Review of a minibinder against an FMN reductase-like protein

The starting design is a 65-residue minibinder that lays its first two helices against an NADPH-dependent FMN reductase-like domain-containing protein from Cytophagales. All structures here are predicted, and every effect on binding is computed from them rather than measured.

Target sequence, possibly one domain of the protein: MNIAIISASIREGRETHKVSEELCRRLRKQENINPSLIDLKEYALPLFEALYSEENASEATSKLRRYLHEADAMIFVSPEYNGSYTAALKNMTDGFSKAHFSGKPIGVVSVSSGSLGGMRAAQLMQQLVLALRGYPIPQMLLVPDVDQKFSDEGELLDQAFGKNIALFLEQFLWFTEAITAKKQQEKELIS

Starting binder sequence: DDDAEIREMIRVLLGVLRWLQQNGQANSPQFQFMKQYAMKLARELGVEYDDDGDDDAFLAFLAKF

The predicted pose of the binder on its target:
Amino acid sequence: MNIAIISASIREGRETHKVSEELCRRLRKQENINPSLIDLKEYALPLFEALYSEENASEATSKLRRYLHEADAMIFVSPEYNGSYTAALKNMTDGFSKAHFSGKPIGVVSVSSGSLGGMRAAQLMQQLVLALRGYPIPQMLLVPDVDQKFSDEGELLDQAFGKNIALFLEQFLWFTEAITAKKQQEKELIS
Amino acid sequence: DDDAEIREMIRVLLGVLRWLQQNGQANSPQFQFMKQYAMKLARELGVEYDDDGDDDAFLAFLAKF
């Protein structure tokens, strides 16, 4: 099972990417799970004007398109900026056709230095998943006080919060497997 | 197109909801979330469902799509 983890912060000194790396490390330990960590800072996607063409795509855009196409499920990881998810996440989801996201289970993770853990960004990401015709995962992960949860090297310092991460991944994997199994069943009945 | 995609999603969700019910999970937060999502998709097709708490009636309603 291929899972694309979209790390959607591109600024210097970002804490969000540490959360993305922790999710990726935990998923790598799962049998038959192949996570891909997609750091939008590294892709330098042009600001959306039209769908990214395959004919004149940069190497970075072509690589990202392949990751999105091959993903069975996705996780969006975004800080909360001005009550919403990042411009980088919106730009990516606008630049690739809806077919890259449609019919896929998509979990949402919000990150904040504040005590509410980016709740508004999480709720808006769930609405984005619906608009992309993905299957939203019922359990969201909110990461409050992120500057206190991870070391400079990206190690999780708040061991009690590790239980919240584990619950999110458990629910994400369960619903991803259930949805994927039913989709496969529907395809077999049609073919 | 959009309508056909929404109907397929409702059918997939029906399968997940039936599995949850058959395994004693009908009162779980997960069942309720997926039920609300399926109802939102039905509204996008112009169909309202008046939920009275009868999950068998709800699953039968979804089966019409």

On the binder's first helix, Asp2 forms a salt bridge with target Arg133, Glu5 hydrogen-bonds to target Ser102, and Ile6 and Met9 lie against the same arginine. Binder Met9, Val12 and Leu13 gather around target Tyr135, while binder Arg11 pairs with target Glu186. Further along, binder Val16 meets target Ala178 and Ile179, and binder Trp19 and Leu20 rest on target Trp174.

On the second helix, Gln30 hydrogen-bonds to target Gln171, and Phe33 and Met34 cover the target loop around Pro138. Binder Tyr37 and Lys40 reach target Leu130, and binder Glu44 makes another salt bridge to target Arg133. Each mutant is made from, and compared with, the best design so far, called the parent.

Against the target, M9Y makes for a far worse predicted binder. Methionine at this first-helix position fits against target Arg133 and Tyr135, whereas the tyrosine mutant cannot be placed reliably on the target. A rigid ring may be too bulky for a space that suits a flexible chain, though there are no trustworthy new contacts to confirm it. Met9 stays.

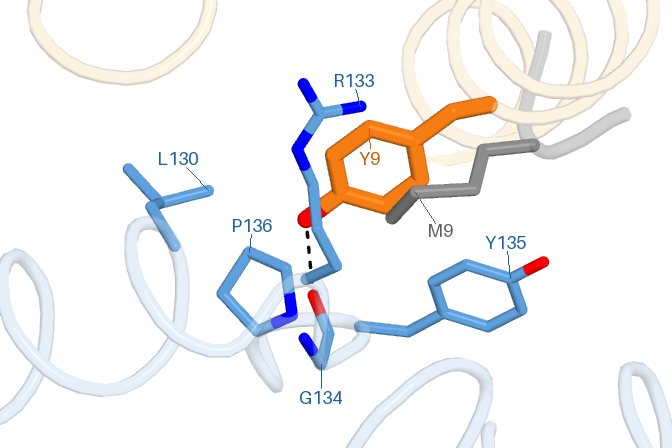
M9Y near target Arg133 and Tyr135, with the old side chain in gray, the new one in orange and target residues in blue. Each close-up shows one of several predicted models, with close polar atoms joined by dashes; a bond that most other predictions lack is treated as absent in the text.

With E44R, the modelled complex seems more loosely bound. The second helix's salt bridge to target Arg133 gives way to a close approach of positive charges, and repulsion is the likely cost. Binder Gln30 also loses its hydrogen bond to target Gln171, and binder Lys40 leaves target Leu130. The edit is dropped.

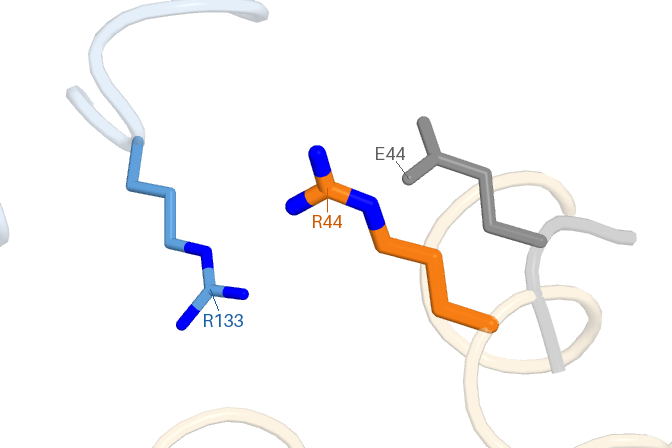
E44R beside target Arg133.

Due to E5Q, the predicted interaction is reinforced. Near the start of the first helix, glutamine hydrogen-bonds to target Ser102 just as glutamate does, so the contacts do not explain the gain. They do suggest that this bond needs no negative charge, since a neutral amide of similar length can supply it. This mutant becomes the parent.

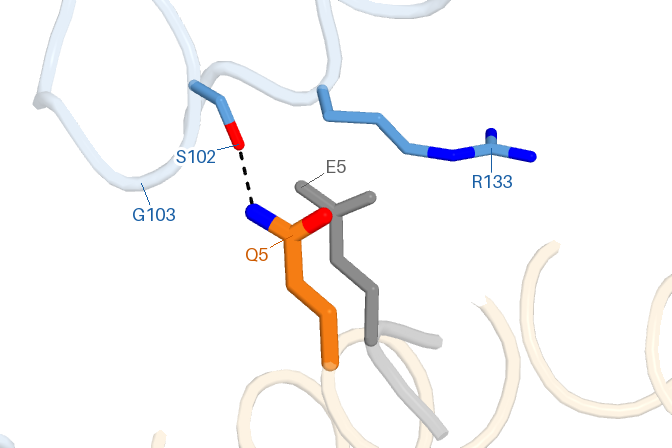
E5Q with target Ser102, Gly103 and Arg133.

Summary for R11K: a predicted setback. Lysine on the first helix still lies against target Glu186, but the salt bridge is gone, and binder Val16 loses contact with target Phe175. The charge is the same, so the difference probably comes from geometry: arginine reaches further and offers a carboxylate a broad, flat group of hydrogen-bond donors. Arg11 is retained.

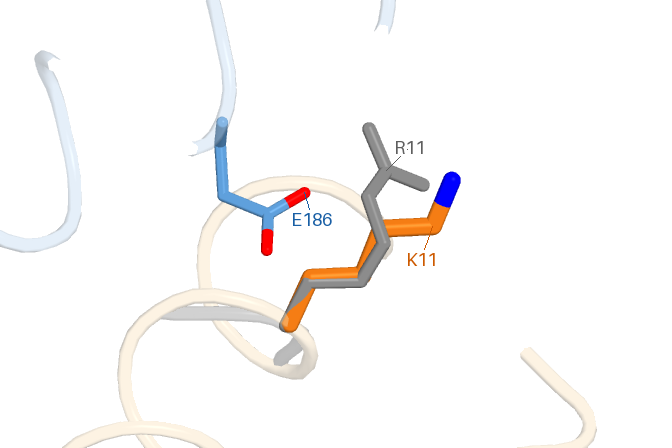
R11K beside target Glu186.

The Q30V mutant looks, in the prediction, like a worse binder than the parent. Glutamine on the second helix nestles against target Pro138 and Phe175 while hydrogen-bonding to target Gln171. Valine only grazes target Pro138 and Trp174. It has no polar tip for the bond and seems too short to compensate through nonpolar contact, so Gln30 stays.

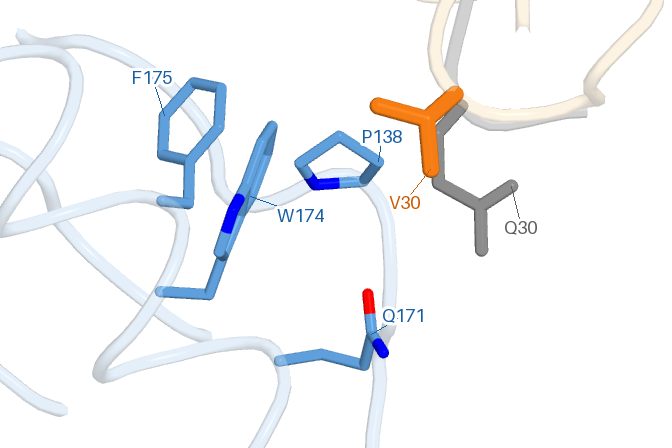
Q30V among target Pro138, Gln171, Trp174 and Phe175.

What E8R produces is weaker predicted binding. Glutamate at this first-helix position only brushes target Tyr135 and Glu186, and arginine keeps just the faint contact with Tyr135. A positive charge might be expected to pair with target Glu186, but no such bridge appears. These marginal contacts leave the loss unexplained, and the edit is not kept.

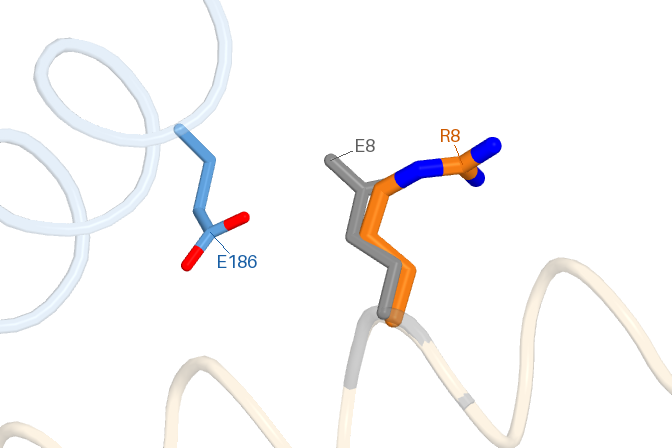
E8R near target Glu186.

Against the target, R11S makes for a worse binder in the model. Serine still touches target Glu186 and hydrogen-bonds to it, but a neutral hydroxyl cannot form arginine's salt bridge. Together with the lysine result, this suggests that the bridge itself matters, and that neither a nearby charge nor a hydrogen bond alone replaces it. The parent keeps Arg11.

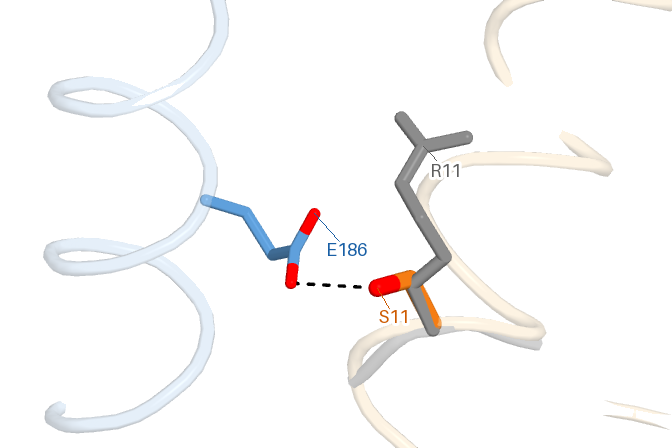
R11S beside target Glu186.

With L13I, the modelled complex seems more tightly bound. Both side chains sit against target Tyr135 from the middle of the first helix, so no new partner accounts for the gain. Isoleucine is the same size as leucine but branches closer to the backbone, which may give a better fit against the ring. The edit joins E5Q in the parent.

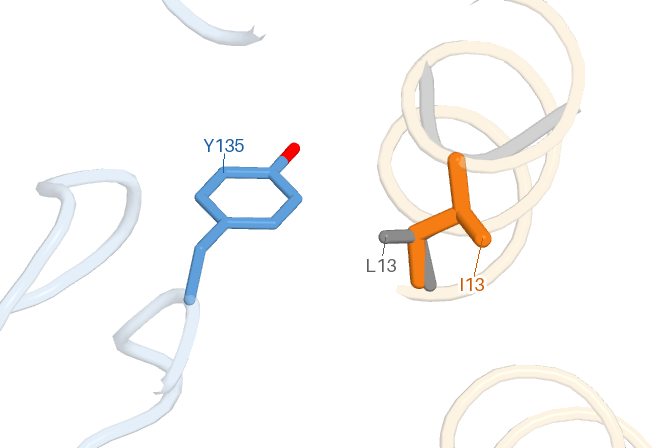
L13I beside target Tyr135.

Due to V12I, the computed interaction is undermined. Valine on the first helix sits between the target's loop residue Tyr135 and its helical residues Ile179, Lys182 and Lys183. Isoleucine touches the same set, so the contacts give no clear cause. One possibility is that valine already fills the space and an extra carbon crowds it. Val12 remains.

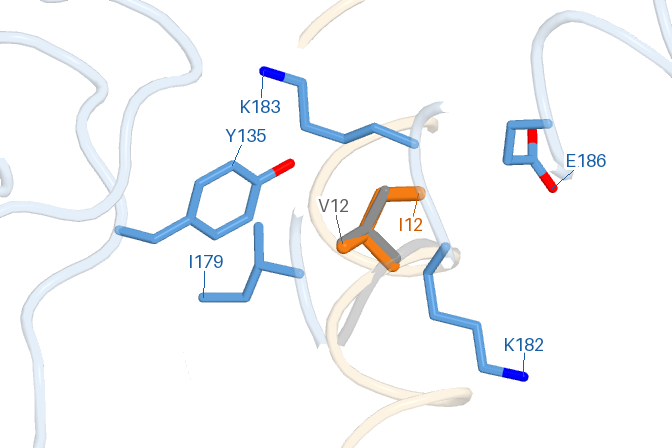
V12I among target Tyr135, Ile179, Lys182 and Lys183.

Summary for L20F: a large predicted setback. In the parent, this leucine late in the first helix rests against both Trp174 and Phe175 of the target. Phenylalanine keeps only the tryptophan, and neighbouring binder Trp19 comes away from target Ala178. An aromatic patch does not necessarily suit an aromatic partner, and the flat ring probably seats less well here than leucine's compact fork. The edit is discarded.

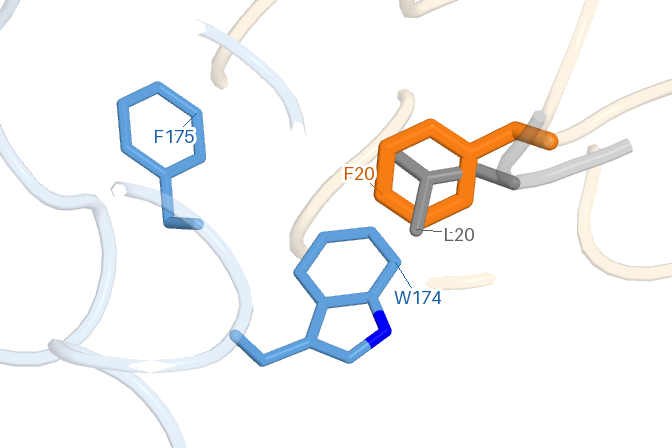
L20F with target Trp174 and Phe175.

The Y37V mutant looks like a better binder than the parent in the prediction. Tyrosine on the second helix contacts target Leu130, Tyr135 and Pro136 and hydrogen-bonds to the backbone of target Gly134. Valine keeps only Leu130 and Pro136, and binder Gln5 also loses its hydrogen bond to target Ser102. In exchange, binder Phe33 reaches target Ile137, and binder Lys40 and Leu41 settle against target Leu130. The smaller side chain plausibly lets the helix sit closer, so that its neighbours gain more than it gives up. Y37V is carried forward with E5Q and L13I.

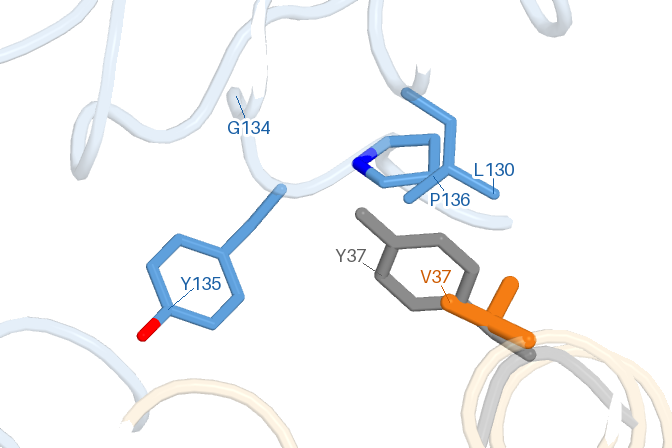
Y37V with target Leu130, Gly134, Tyr135 and Pro136.

What L41E produces is far weaker predicted binding. Glutamate on the second helix keeps leucine's contact with target Leu130 and adds a salt bridge to target Arg133. However, binder Asp2 loses its own bridge to that arginine, binder Phe33 leaves target Ile137, and binder Met34 leaves target Phe175. The new pairing seems merely to displace an existing one while putting a charge against a nonpolar side chain. Leu41 stays.

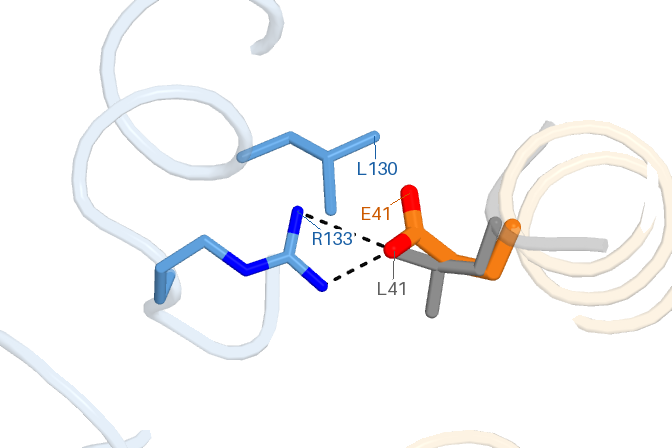
L41E with target Leu130 and Arg133.

Against the target, L20W makes for a worse predicted binder. Tryptophan touches target Trp174 and Phe175, as leucine does, but its surroundings loosen. Binder Val16 and Gln30 both lose target Phe175, and binder Trp19 again loses target Ala178. With both aromatic replacements, the likely trouble is that added bulk holds neighbouring residues off the target helix. Leu20 is kept.

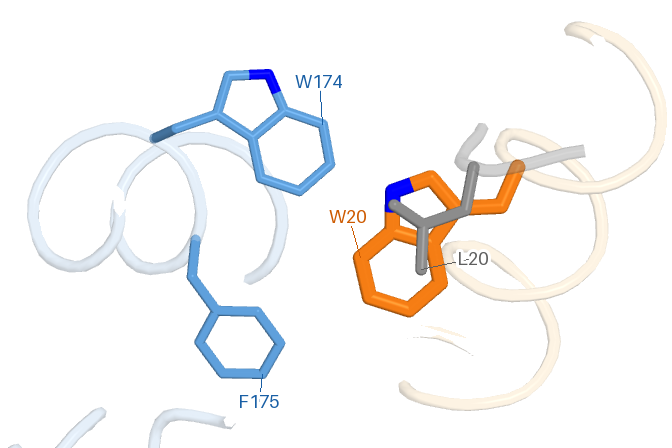
L20W with target Trp174 and Phe175.

With F33R, the modelled complex seems more loosely bound. Phenylalanine on the second helix spans target Pro136, Ile137 and Pro138, whereas arginine retains only Pro138 and hydrogen-bonds to target Gln171. The binder shifts: its Gln5 meets target Ser102, and its Met9 gains contact with target Gly134 and a backbone hydrogen bond to target Tyr135. Meanwhile binder Val16 leaves target Phe175 and Ile179, and binder Trp19 leaves target Ala178. The added polar bonds apparently do not repay the lost nonpolar cover, and the parent is unchanged.

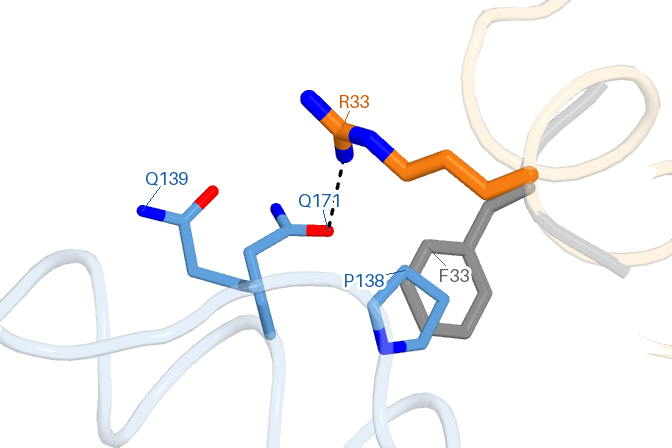
F33R near target Pro138, Gln139 and Gln171, with the old binder laid onto the new pose.

Due to E44S, the predicted interaction is severely undermined. Serine gives up the salt bridge to target Arg133 and finds no lasting partner. Binder Asp2 comes to lie against that arginine, and binder Met9 gains contact with target Gly134 and a backbone hydrogen bond to target Tyr135. However, binder Arg11 parts from target Glu186 altogether, and binder Val16 loses target Phe175. Since neutral and positive replacements each fall below their parents, glutamate's attraction to the arginine probably helps hold the binder in position. Glu44 stays.

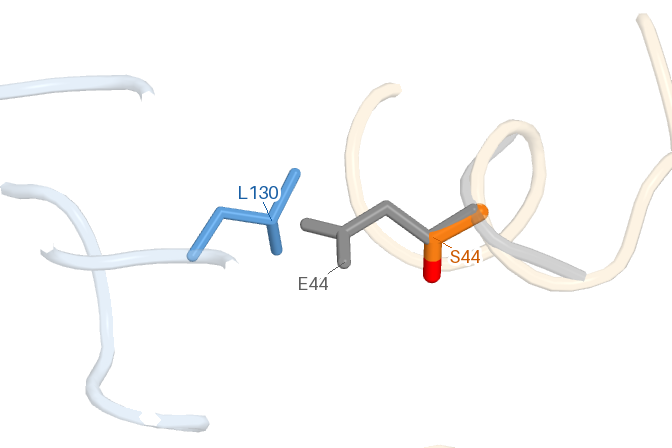
E44S with target Leu130, the old binder laid onto the new pose.

Summary for M9Y, now made on the parent carrying E5Q, L13I and Y37V: again a large predicted setback. Methionine still lies against target Arg133 and Tyr135, and the tyrosine mutant again has no dependable placement. The intervening edits appear not to have made room for a ring here, and Met9 is retained.

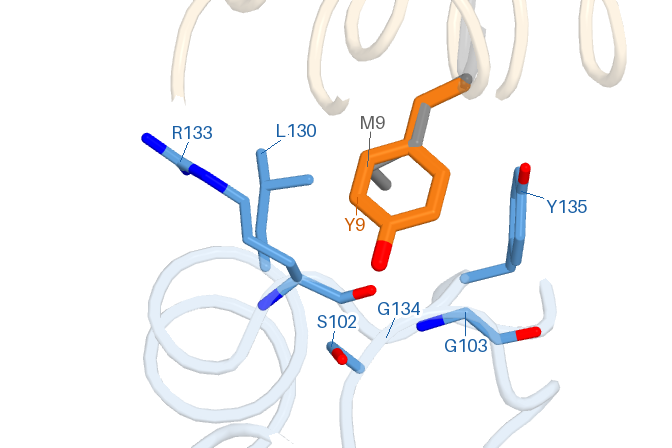
M9Y near target Arg133, Gly134 and Tyr135, with the mutant laid onto the earlier design's pose.

The best design overall carries E5Q, L13I and Y37V. It is predicted to bind far better than the start, and its interface is modelled with confidence.

Final binder sequence: DDDAQIREMIRVILGVLRWLQQNGQANSPQFQFMKQVAMKLARELGVEYDDDGDDDAFLAFLAKF

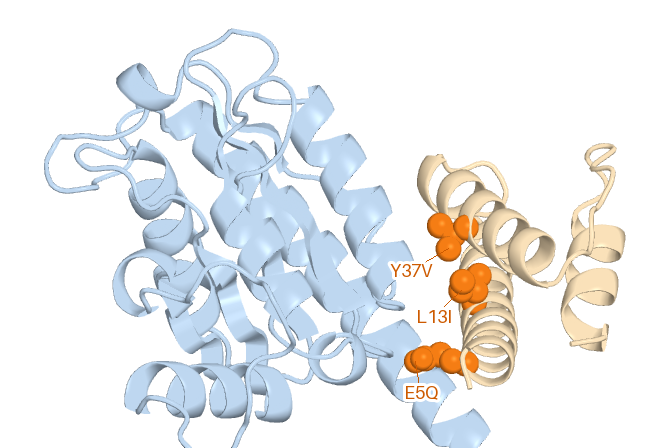
The whole final complex, with the target in pale blue, the binder in pale orange and the side chains that differ from the start as orange spheres.

The predictions favor a closely fitted nonpolar interface flanked by salt bridges. On the binder, that means glutamate at 44 for target Arg133, accompanied by Asp2, and arginine at 11 for target Glu186. Glutamine suits position 30, where it reaches target Gln171, and is preferred to glutamate at 5, where it ends up against target Arg133.

Around target Tyr135, the favored binder residues are flexible Met9, small Val12 and branched Ile13. Binder Leu20 suits target Trp174 and Phe175, and binder Phe33 covers the target loop from Pro136 to Pro138. A small nonpolar valine at 37 and leucine at 41 suit the surface around target Leu130. Binder Val16 and Trp19 are not edited, but their contacts with the target helix recede in several poorer mutants and look worth preserving.

The predictions argue against aromatic rings at binder positions 9 and 20, extra bulk at 12, a short nonpolar residue at 30, arginine at 8 or 33, glutamate at 41, and giving up the salt bridges at 11 and 44. They also counsel against adding a hydrogen bond or salt bridge at the expense of the surrounding nonpolar fit.